Side-chain changes in a minibinder against a bacterial ArsR-type protein

The starting design is an 88-residue minibinder that lays its first two helices against a mostly helical surface of the target, a bacterial HTH arsR-type domain-containing protein. All structures and effects on binding described here are computed, and none has been checked by experiment.

Target sequence: MFLQNPRNELPDHFLAFANPTRLRILERLAQAGEVSVNDLAEYLHMSQPRISWHLRMLRVGGVIRTRREGRQGYCSIDAENIRRYRERLDQMLGMSSRVKVREEVGA

Starting binder sequence: SPEQRMIFRVFYNAMKASIPVLDDLRANGKHDVARYVIILMEKLADTDDLKIILSTLKKIAKAFKDNGAKEKHLQTILDNVAEVEKAL

Here is the predicted structure of the unmutated complex.
């Protein structure tokens, strides 16, 4: 669904990575797994509006997933979705493993 | 501090106004404009410098005006500009 129009969606994916604060968020998520929004805000010494902006950018770009449990929000890396974006980029650039696999199968 | 609380409000109000404007820009195929507004919001998010905040808000207001944002969202940004100008 999200990748129906990659020329409009891939830039948002890469824009999600294009900020030092968001890279720090992703490093924390990679180390800790799922982290609450409040804990991220505290970790980064960042106001709630600022952390919410960054998390929205990551979510819209398909880099994290979020869930709510009661009044608490949690986020984690969406590794499968990041892989799908990588595969779509490879296809656009002619670097797809599918092209290479088809070539090898035909041999 | 009173200045930090103002910076908090200014960013919060800018964020609230920009979300529906960004959604509309994307729906109308103005993806490059939407990304420009995102970059400006990024700059606003990463600074406590009132002069940088002011110049960035003015650029956001121009982008909203030039691209047909609803008057209420533009006015929110203009009110932010006025508040920061008073603080300088």
């Amino acid at each position: 669904m999200f990748l129906q129009n990659p020329r409009n969606e891939l830039p948002d994916h890469f824009l999600a990575f294009a900020n030092p604060t968001r890279l720090r968020i992703l490093e924390r998520l990679a180390q800790a797994g799922e982290v609450s929004v409040n804990d991220l805000a505290e970790y980064l010494h960042m106001s709630q509006p600022r952390i919410s902006w960054h998390l929205r950018m990551l979510r819209v770009g398909g880099v994290i997933r979020t869930r709510r449990e009661g009044r608490q929000g949690y986020c984690s890396i969406d590794a499968e979705n990041i892989r799908r974006y990588r595969e779509r980029l490879d296809q656009m650039l002619g670097m797809s493993s599918r092209v290479k696999v088809r070539e090898e199968v035909g041999a | 501090s009173p200045e930090q609380r103002m910076i908090f409000r200014v960013f919060y109000n800018a964020m609230k106004a920009s979300i529906p404007v960004l959604d509309d820009l994307r729906a109308n195929g103005k993806h490059d404009v939407a990304r420009y507004v995102i970059i400006l919001m990024e700059k606003l998010a990463d600074t406590d410098d009132l002069k940088i905040i002011l110049s960035t808000l003015k650029k956001i207001a121009k982008a909203f005006k030039d691209n047909g944002a609803k008057e209420k969202h533009l006015q929110t940004i203009l009110d932010n500009v006025a508040e920061v100008e008073k603080a300088l």

Target Trp53 is the center of the site, surrounded by binder Phe11, Met15 and Leu22 from helix 1 and Ile38, Met41 and Glu42 from helix 2. Helix 1 also covers target Pro49. The end of helix 2 and the loop after it hold target Arg50 through polar contacts, and further salt bridges reach target Asp12, Arg22 and Arg56. Each mutant carries a change in the binder and is compared with the reference, meaning the best design so far.

The first mutant has glutamate in place of Asp48, and predicted affinity is about the same. In the loop after helix 2, the aspartate forms a salt bridge with target Arg50, whereas the longer glutamate finds no lasting partner. The backbone hydrogen bond from binder Thr47 to that arginine also goes, as does the bridge from binder Arg26 to target Asp12, so these links appear dispensable. The starting design remains the reference.

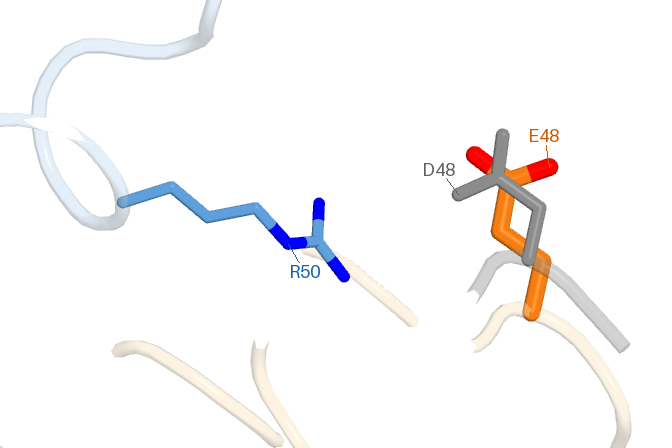
Glutamate in place of Asp48 near target Arg50, with the old side chain in gray, the new one in orange and the target residue in blue. Here and below, any dashes link polar atoms that lie close in one sampled model; some don't hold up in repeat predictions, and the text doesn't count them.

Histidine in place of Arg26 leaves predicted affinity essentially unchanged. This helix 1 position gives up its salt bridge with target Asp12 and rests against target Arg7 instead. Either the bridge is worth little or the new contact makes up for it.

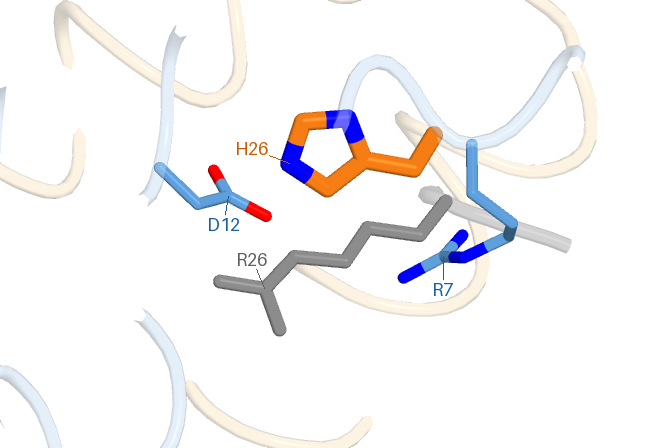
Histidine in place of Arg26, with target Arg7 and Asp12.

With tyrosine in place of Glu42, predicted affinity is much lower. The glutamate hydrogen-bonds to target Asn19 and Trp53 and pairs with target Arg22. The mutant cannot be placed reliably on the target, so its contacts are unknown, but a bulky ring is probably hard to accommodate among these polar partners.

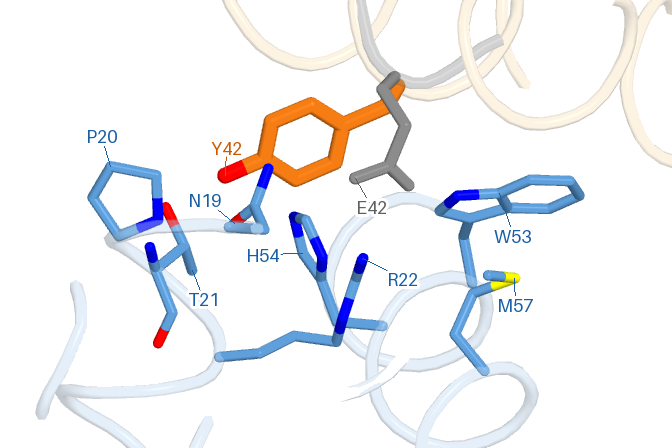
Tyrosine in place of Glu42, laid onto the reference pose, with target residues including Asn19, Arg22 and Trp53.

Tryptophan in place of Ser18 lowers predicted affinity. The serine, on helix 1, only grazes target Trp53, and the mutant's binding geometry is uncertain. A large indole may crowd the binder side chains already gathered around that ring.

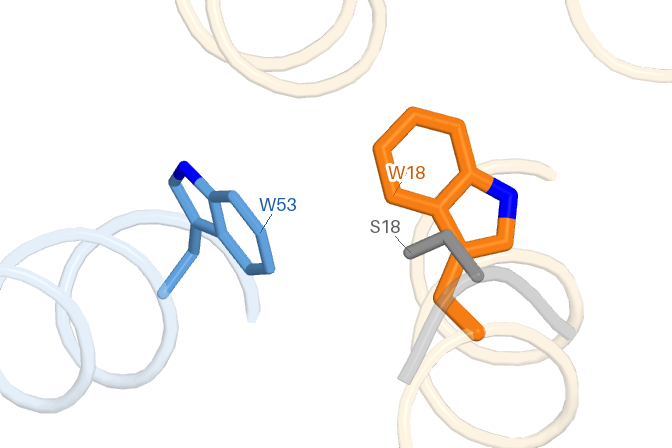
Tryptophan in place of Ser18, beside target Trp53.

Predicted affinity holds steady with valine in place of Ile38. The isoleucine lies against target Leu15, Trp53 and Met57, and valine, one carbon smaller, keeps the tryptophan and methionine but no longer reaches the leucine. The bridge from binder Arg26 to target Asp12 also drops out. The remaining hydrophobic contact seems to be enough.

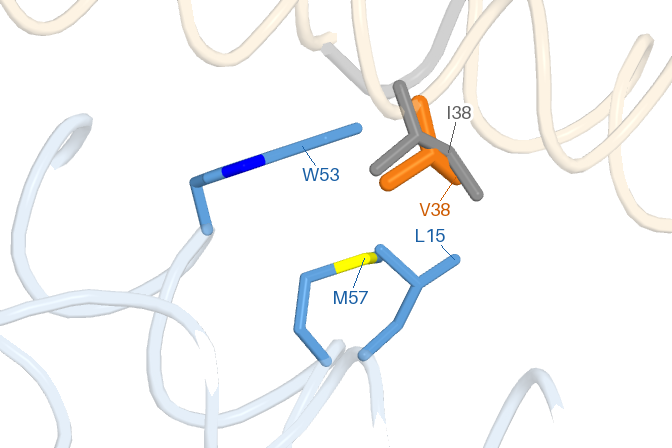
Valine in place of Ile38, with target Leu15, Trp53 and Met57.

Valine in place of Ile7 makes no appreciable difference to predicted affinity. Both side chains merely brush target Arg50 from helix 1, so there is little to lose by trimming. Elsewhere, binder Arg35 gains a hydrogen bond to the backbone of target Asn8, without evident benefit.

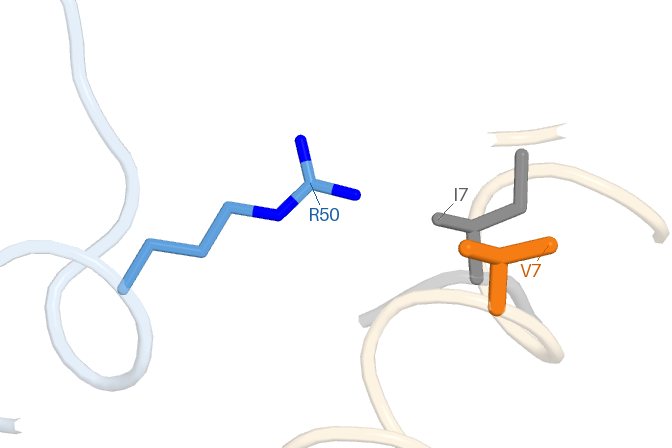
Valine in place of Ile7, near target Arg50.

The mutant with tryptophan in place of Ala45 has lower predicted affinity. Near the end of helix 2, the alanine hydrogen-bonds to target Arg50 through its backbone. No dependable arrangement emerges for the mutant, but a main chain this close to the target plausibly leaves too little room for an indole.

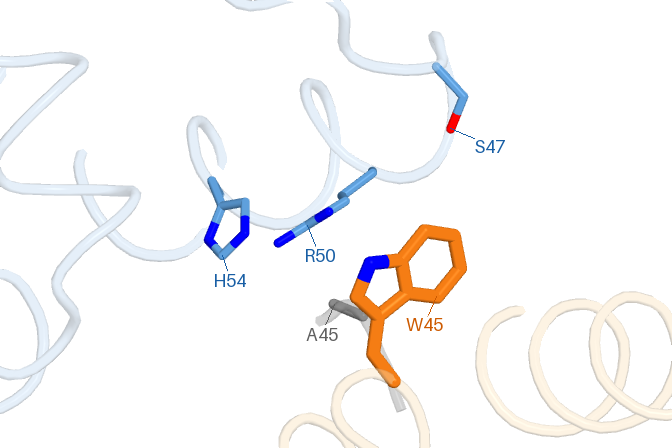
Tryptophan in place of Ala45, with target Ser47, Arg50 and His54.

For methionine in place of Glu42, predicted affinity is lower. Methionine has roughly the reach of glutamate but lacks the carboxylate that engages target Asn19, Arg22 and Trp53. How the mutant sits is unresolved, though keeping the length while losing the polar bonds is a likely source of the penalty.

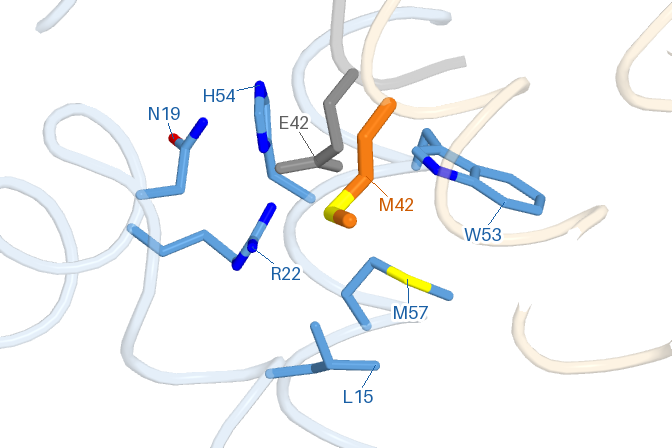
Methionine in place of Glu42, with target residues including Asn19, Arg22 and Trp53.

Putting leucine in place of Asp46 lowers predicted affinity. The aspartate, at the end of helix 2, hydrogen-bonds to target Asn19, which a leucine side chain cannot do. The modeled complex is too uncertain to read, but the result suggests that this spot prefers a polar group.

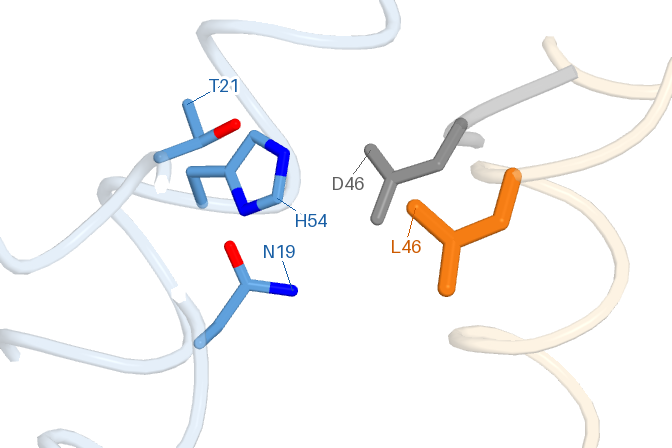
Leucine in place of Asp46, with target Asn19, Thr21 and His54.

Tyrosine in place of Phe11 gives a lower predicted affinity. The phenyl ring nestles among target Pro49, Arg50 and Trp53, and tyrosine adds only a hydroxyl. That group might clash or be buried without a partner, although there is no trustworthy placement of the mutant to show either.

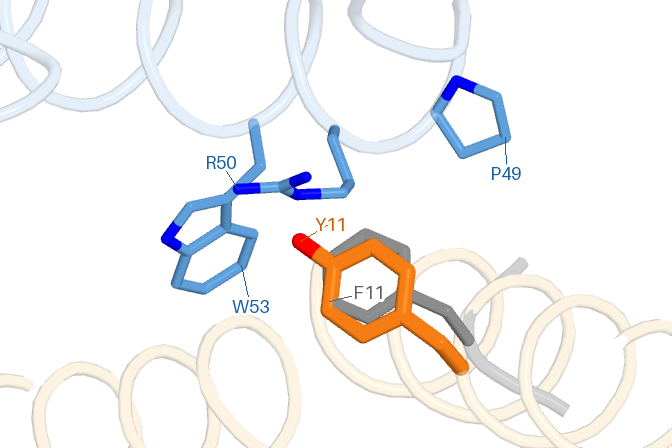
Tyrosine in place of Phe11, with target Pro49, Arg50 and Trp53.

With leucine in place of Met15, predicted affinity is much as before. Leucine covers target Pro49 and Trp53 as methionine does, suggesting that either hydrophobic shape will serve. Binder Arg26 loses its bridge to target Asp12 and binder Ile38 its contact with target Leu15, at no apparent cost. The reference is still the starting design.

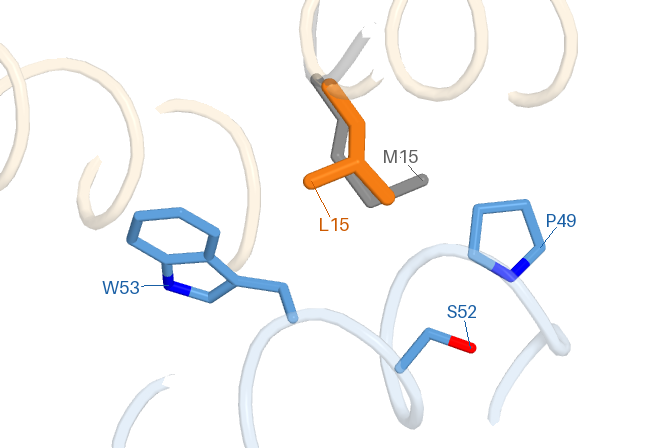
Leucine in place of Met15, with target Pro49, Ser52 and Trp53.

With threonine in place of Glu42, predicted affinity is much higher. Threonine hydrogen-bonds to target Arg22 and Trp53, giving up the glutamate's charge pairing and its bond to target Asn19. Along helix 2, binder Arg35 now bonds to the backbone of target Asn8, binder Ile39 meets target Leu15, and the backbone of binder Leu44 bonds to target Arg50. The bridge from binder Arg26 to target Asp12 is lost.

A short polar side chain probably lets the helix settle against the target while still satisfying nearby hydrogen-bonding groups. That would also account for tyrosine and methionine, since neither is short. This mutant becomes the reference.

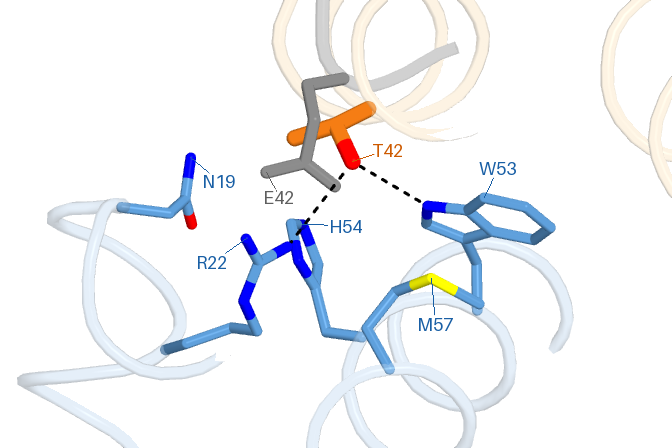
Threonine in place of Glu42, with target Asn19, Arg22, Trp53, His54 and Met57.

Glutamate in place of Phe8 gives a higher predicted affinity. The phenylalanine on helix 1 leans on target Ser47 and Pro49. Glutamate instead hydrogen-bonds to that serine and lies along target Arg50, forming a salt bridge with it, while the backbone bond from binder Leu44 to the arginine disappears. A carboxylate seems a better match than a ring for a neighboring hydroxyl and positive charge. The reference now carries both Glu8 and Thr42.

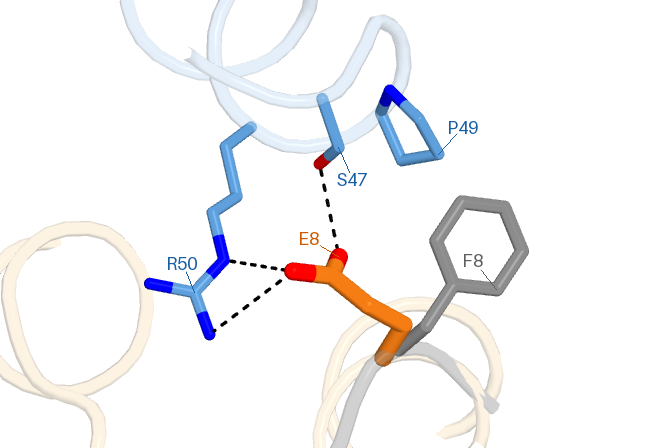
Glutamate in place of Phe8, with target Ser47, Pro49 and Arg50.

Phenylalanine in place of Val21 leaves predicted affinity about where it was. Neither residue makes a persistent contact with the target from this helix 1 position, so the extra hydrophobic surface presumably goes unused.

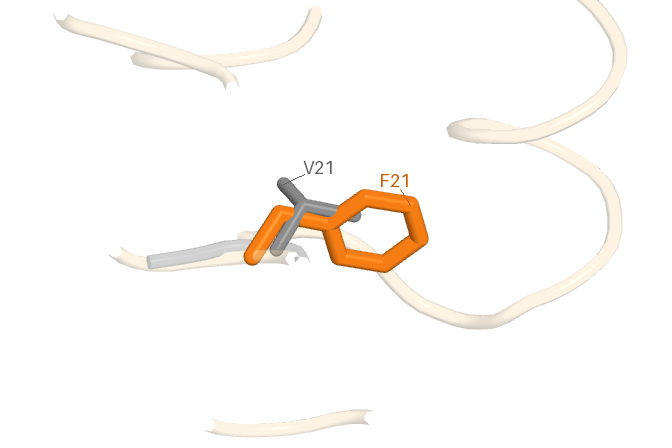
Phenylalanine in place of Val21, with no target residue near enough to be drawn.

Predicted affinity is comparable with valine in place of Ile39. The isoleucine on helix 2 rests on target Leu15, which valine scarcely reaches. As at binder position 38, loosening the contact with this leucine appears to matter little.

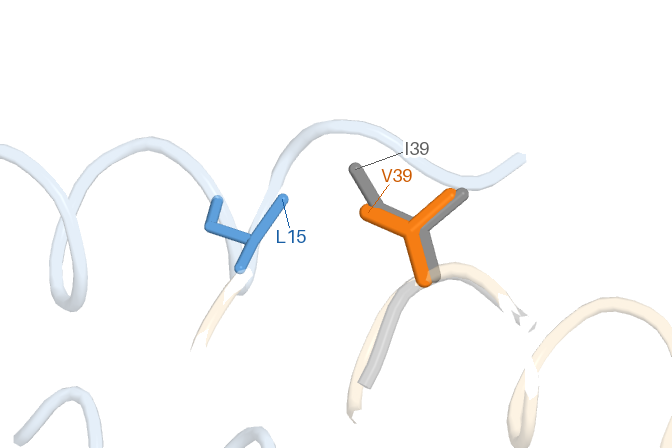
Valine in place of Ile39, beside target Leu15.

Tryptophan in place of Met41 makes predicted affinity much lower. Both side chains contact target Trp53, but in the mutant that residue loses its hydrogen bond with binder Thr42 and the contact it has with binder Ala45 in the reference. The larger ring probably disturbs the fit of helix 2 around the center of the site. A salt bridge from binder Asp23 to target Arg56, present at the start but absent from the reference, returns without making up the loss.

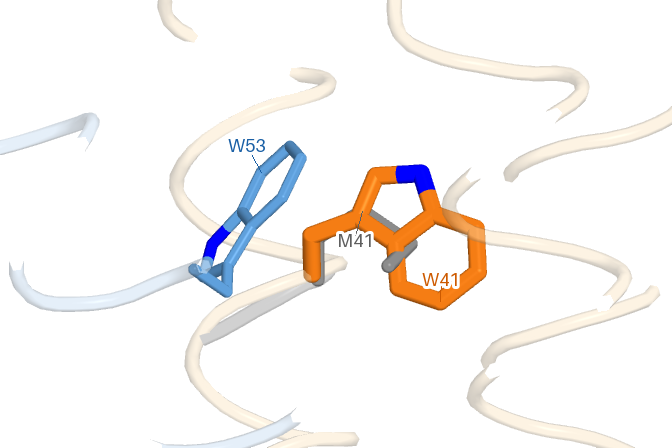
Tryptophan in place of Met41, beside target Trp53.

Glutamate in place of Ile7 has no clear effect on predicted affinity. Like isoleucine, it stays at the fringe of target Arg50. The contrast with neighboring binder Glu8 suggests that a complementary charge helps only where the helix points it toward its partner.

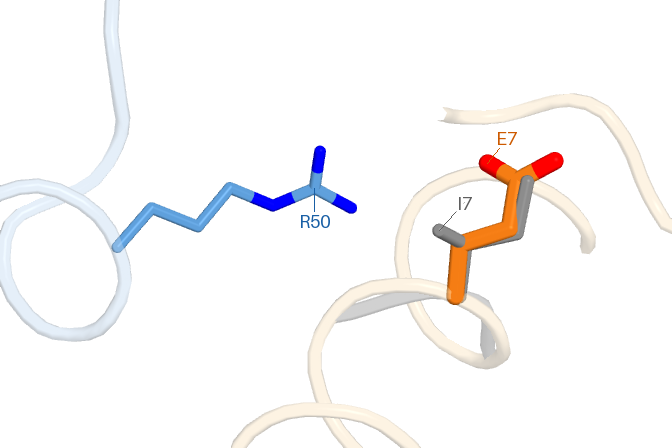
Glutamate in place of Ile7, near target Arg50.

Aspartate in place of Thr42 yields a predicted affinity similar to that of the reference. It keeps the hydrogen bond to target Trp53 and makes a salt bridge with target Arg22, although binder Ala45 loses contact with the tryptophan. Since a negative charge is tolerated here, the original glutamate's drawback is more likely its length. Threonine stays in the reference.

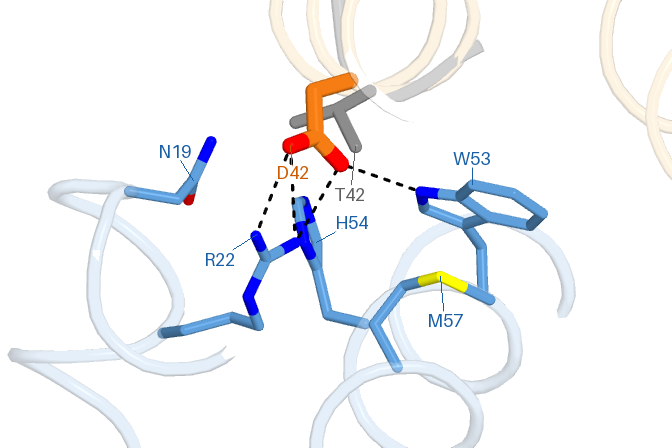
Aspartate in place of Thr42, with target Asn19, Arg22, Trp53, His54 and Met57.

With aspartate in place of Thr47, predicted affinity is essentially unchanged. The threonine's backbone hydrogen-bonds to target Arg50, whereas the aspartate hardly engages the arginine despite its opposite charge. As at binder position 48, the loop's hold on this residue seems to contribute little, and the change is not kept.

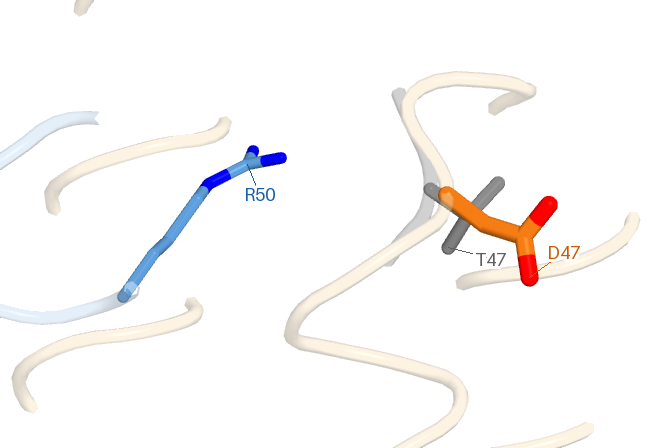
Aspartate in place of Thr47, near target Arg50.

The best design overall has glutamate in place of Phe8 and threonine in place of Glu42. Its predicted affinity is much higher than that of the starting design, and its interface is modeled with confidence.

Final binder sequence: SPEQRMIERVFYNAMKASIPVLDDLRANGKHDVARYVIILMTKLADTDDLKIILSTLKKIAKAFKDNGAKEKHLQTILDNVAEVEKAL

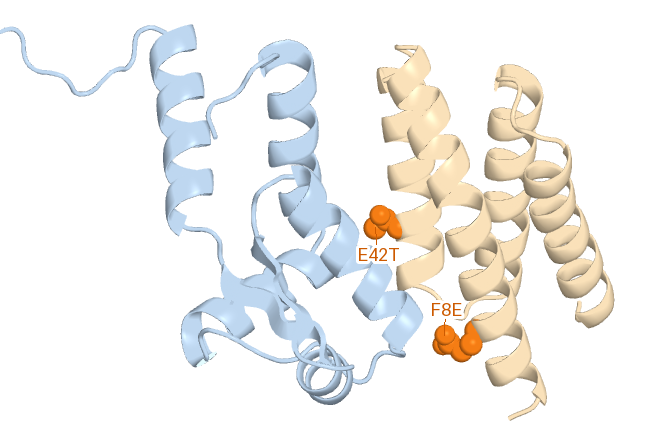
The whole final complex, with the target in pale blue, the binder in pale orange and the changed side chains, Glu8 and Thr42, as orange spheres.

Against this target, the predictions favor a close hydrophobic fit around target Trp53 and Pro49, supplied by binder Phe11, Tyr12, Met15, Leu22, Ile38, Met41 and Ala45. Leucine at binder position 15 or valine at 38 is tolerated. Beside that core, they favor well-placed polar groups on the binder: a short threonine or aspartate at 42 for target Arg22 and Trp53, glutamate at 8 for target Ser47 and Arg50, and aspartate at 46, which in the final model bonds to target Asn19, Thr21 and His54.

The changes tried at binder positions 7, 21, 26, 39, 47 and 48 make little predicted difference, even where a salt bridge is lost. What the predictions disfavor is added bulk near the core or loss of polarity beside it: tryptophan at binder position 18, 41 or 45, tyrosine at 11, a long or bulky side chain at 42, and leucine at 46.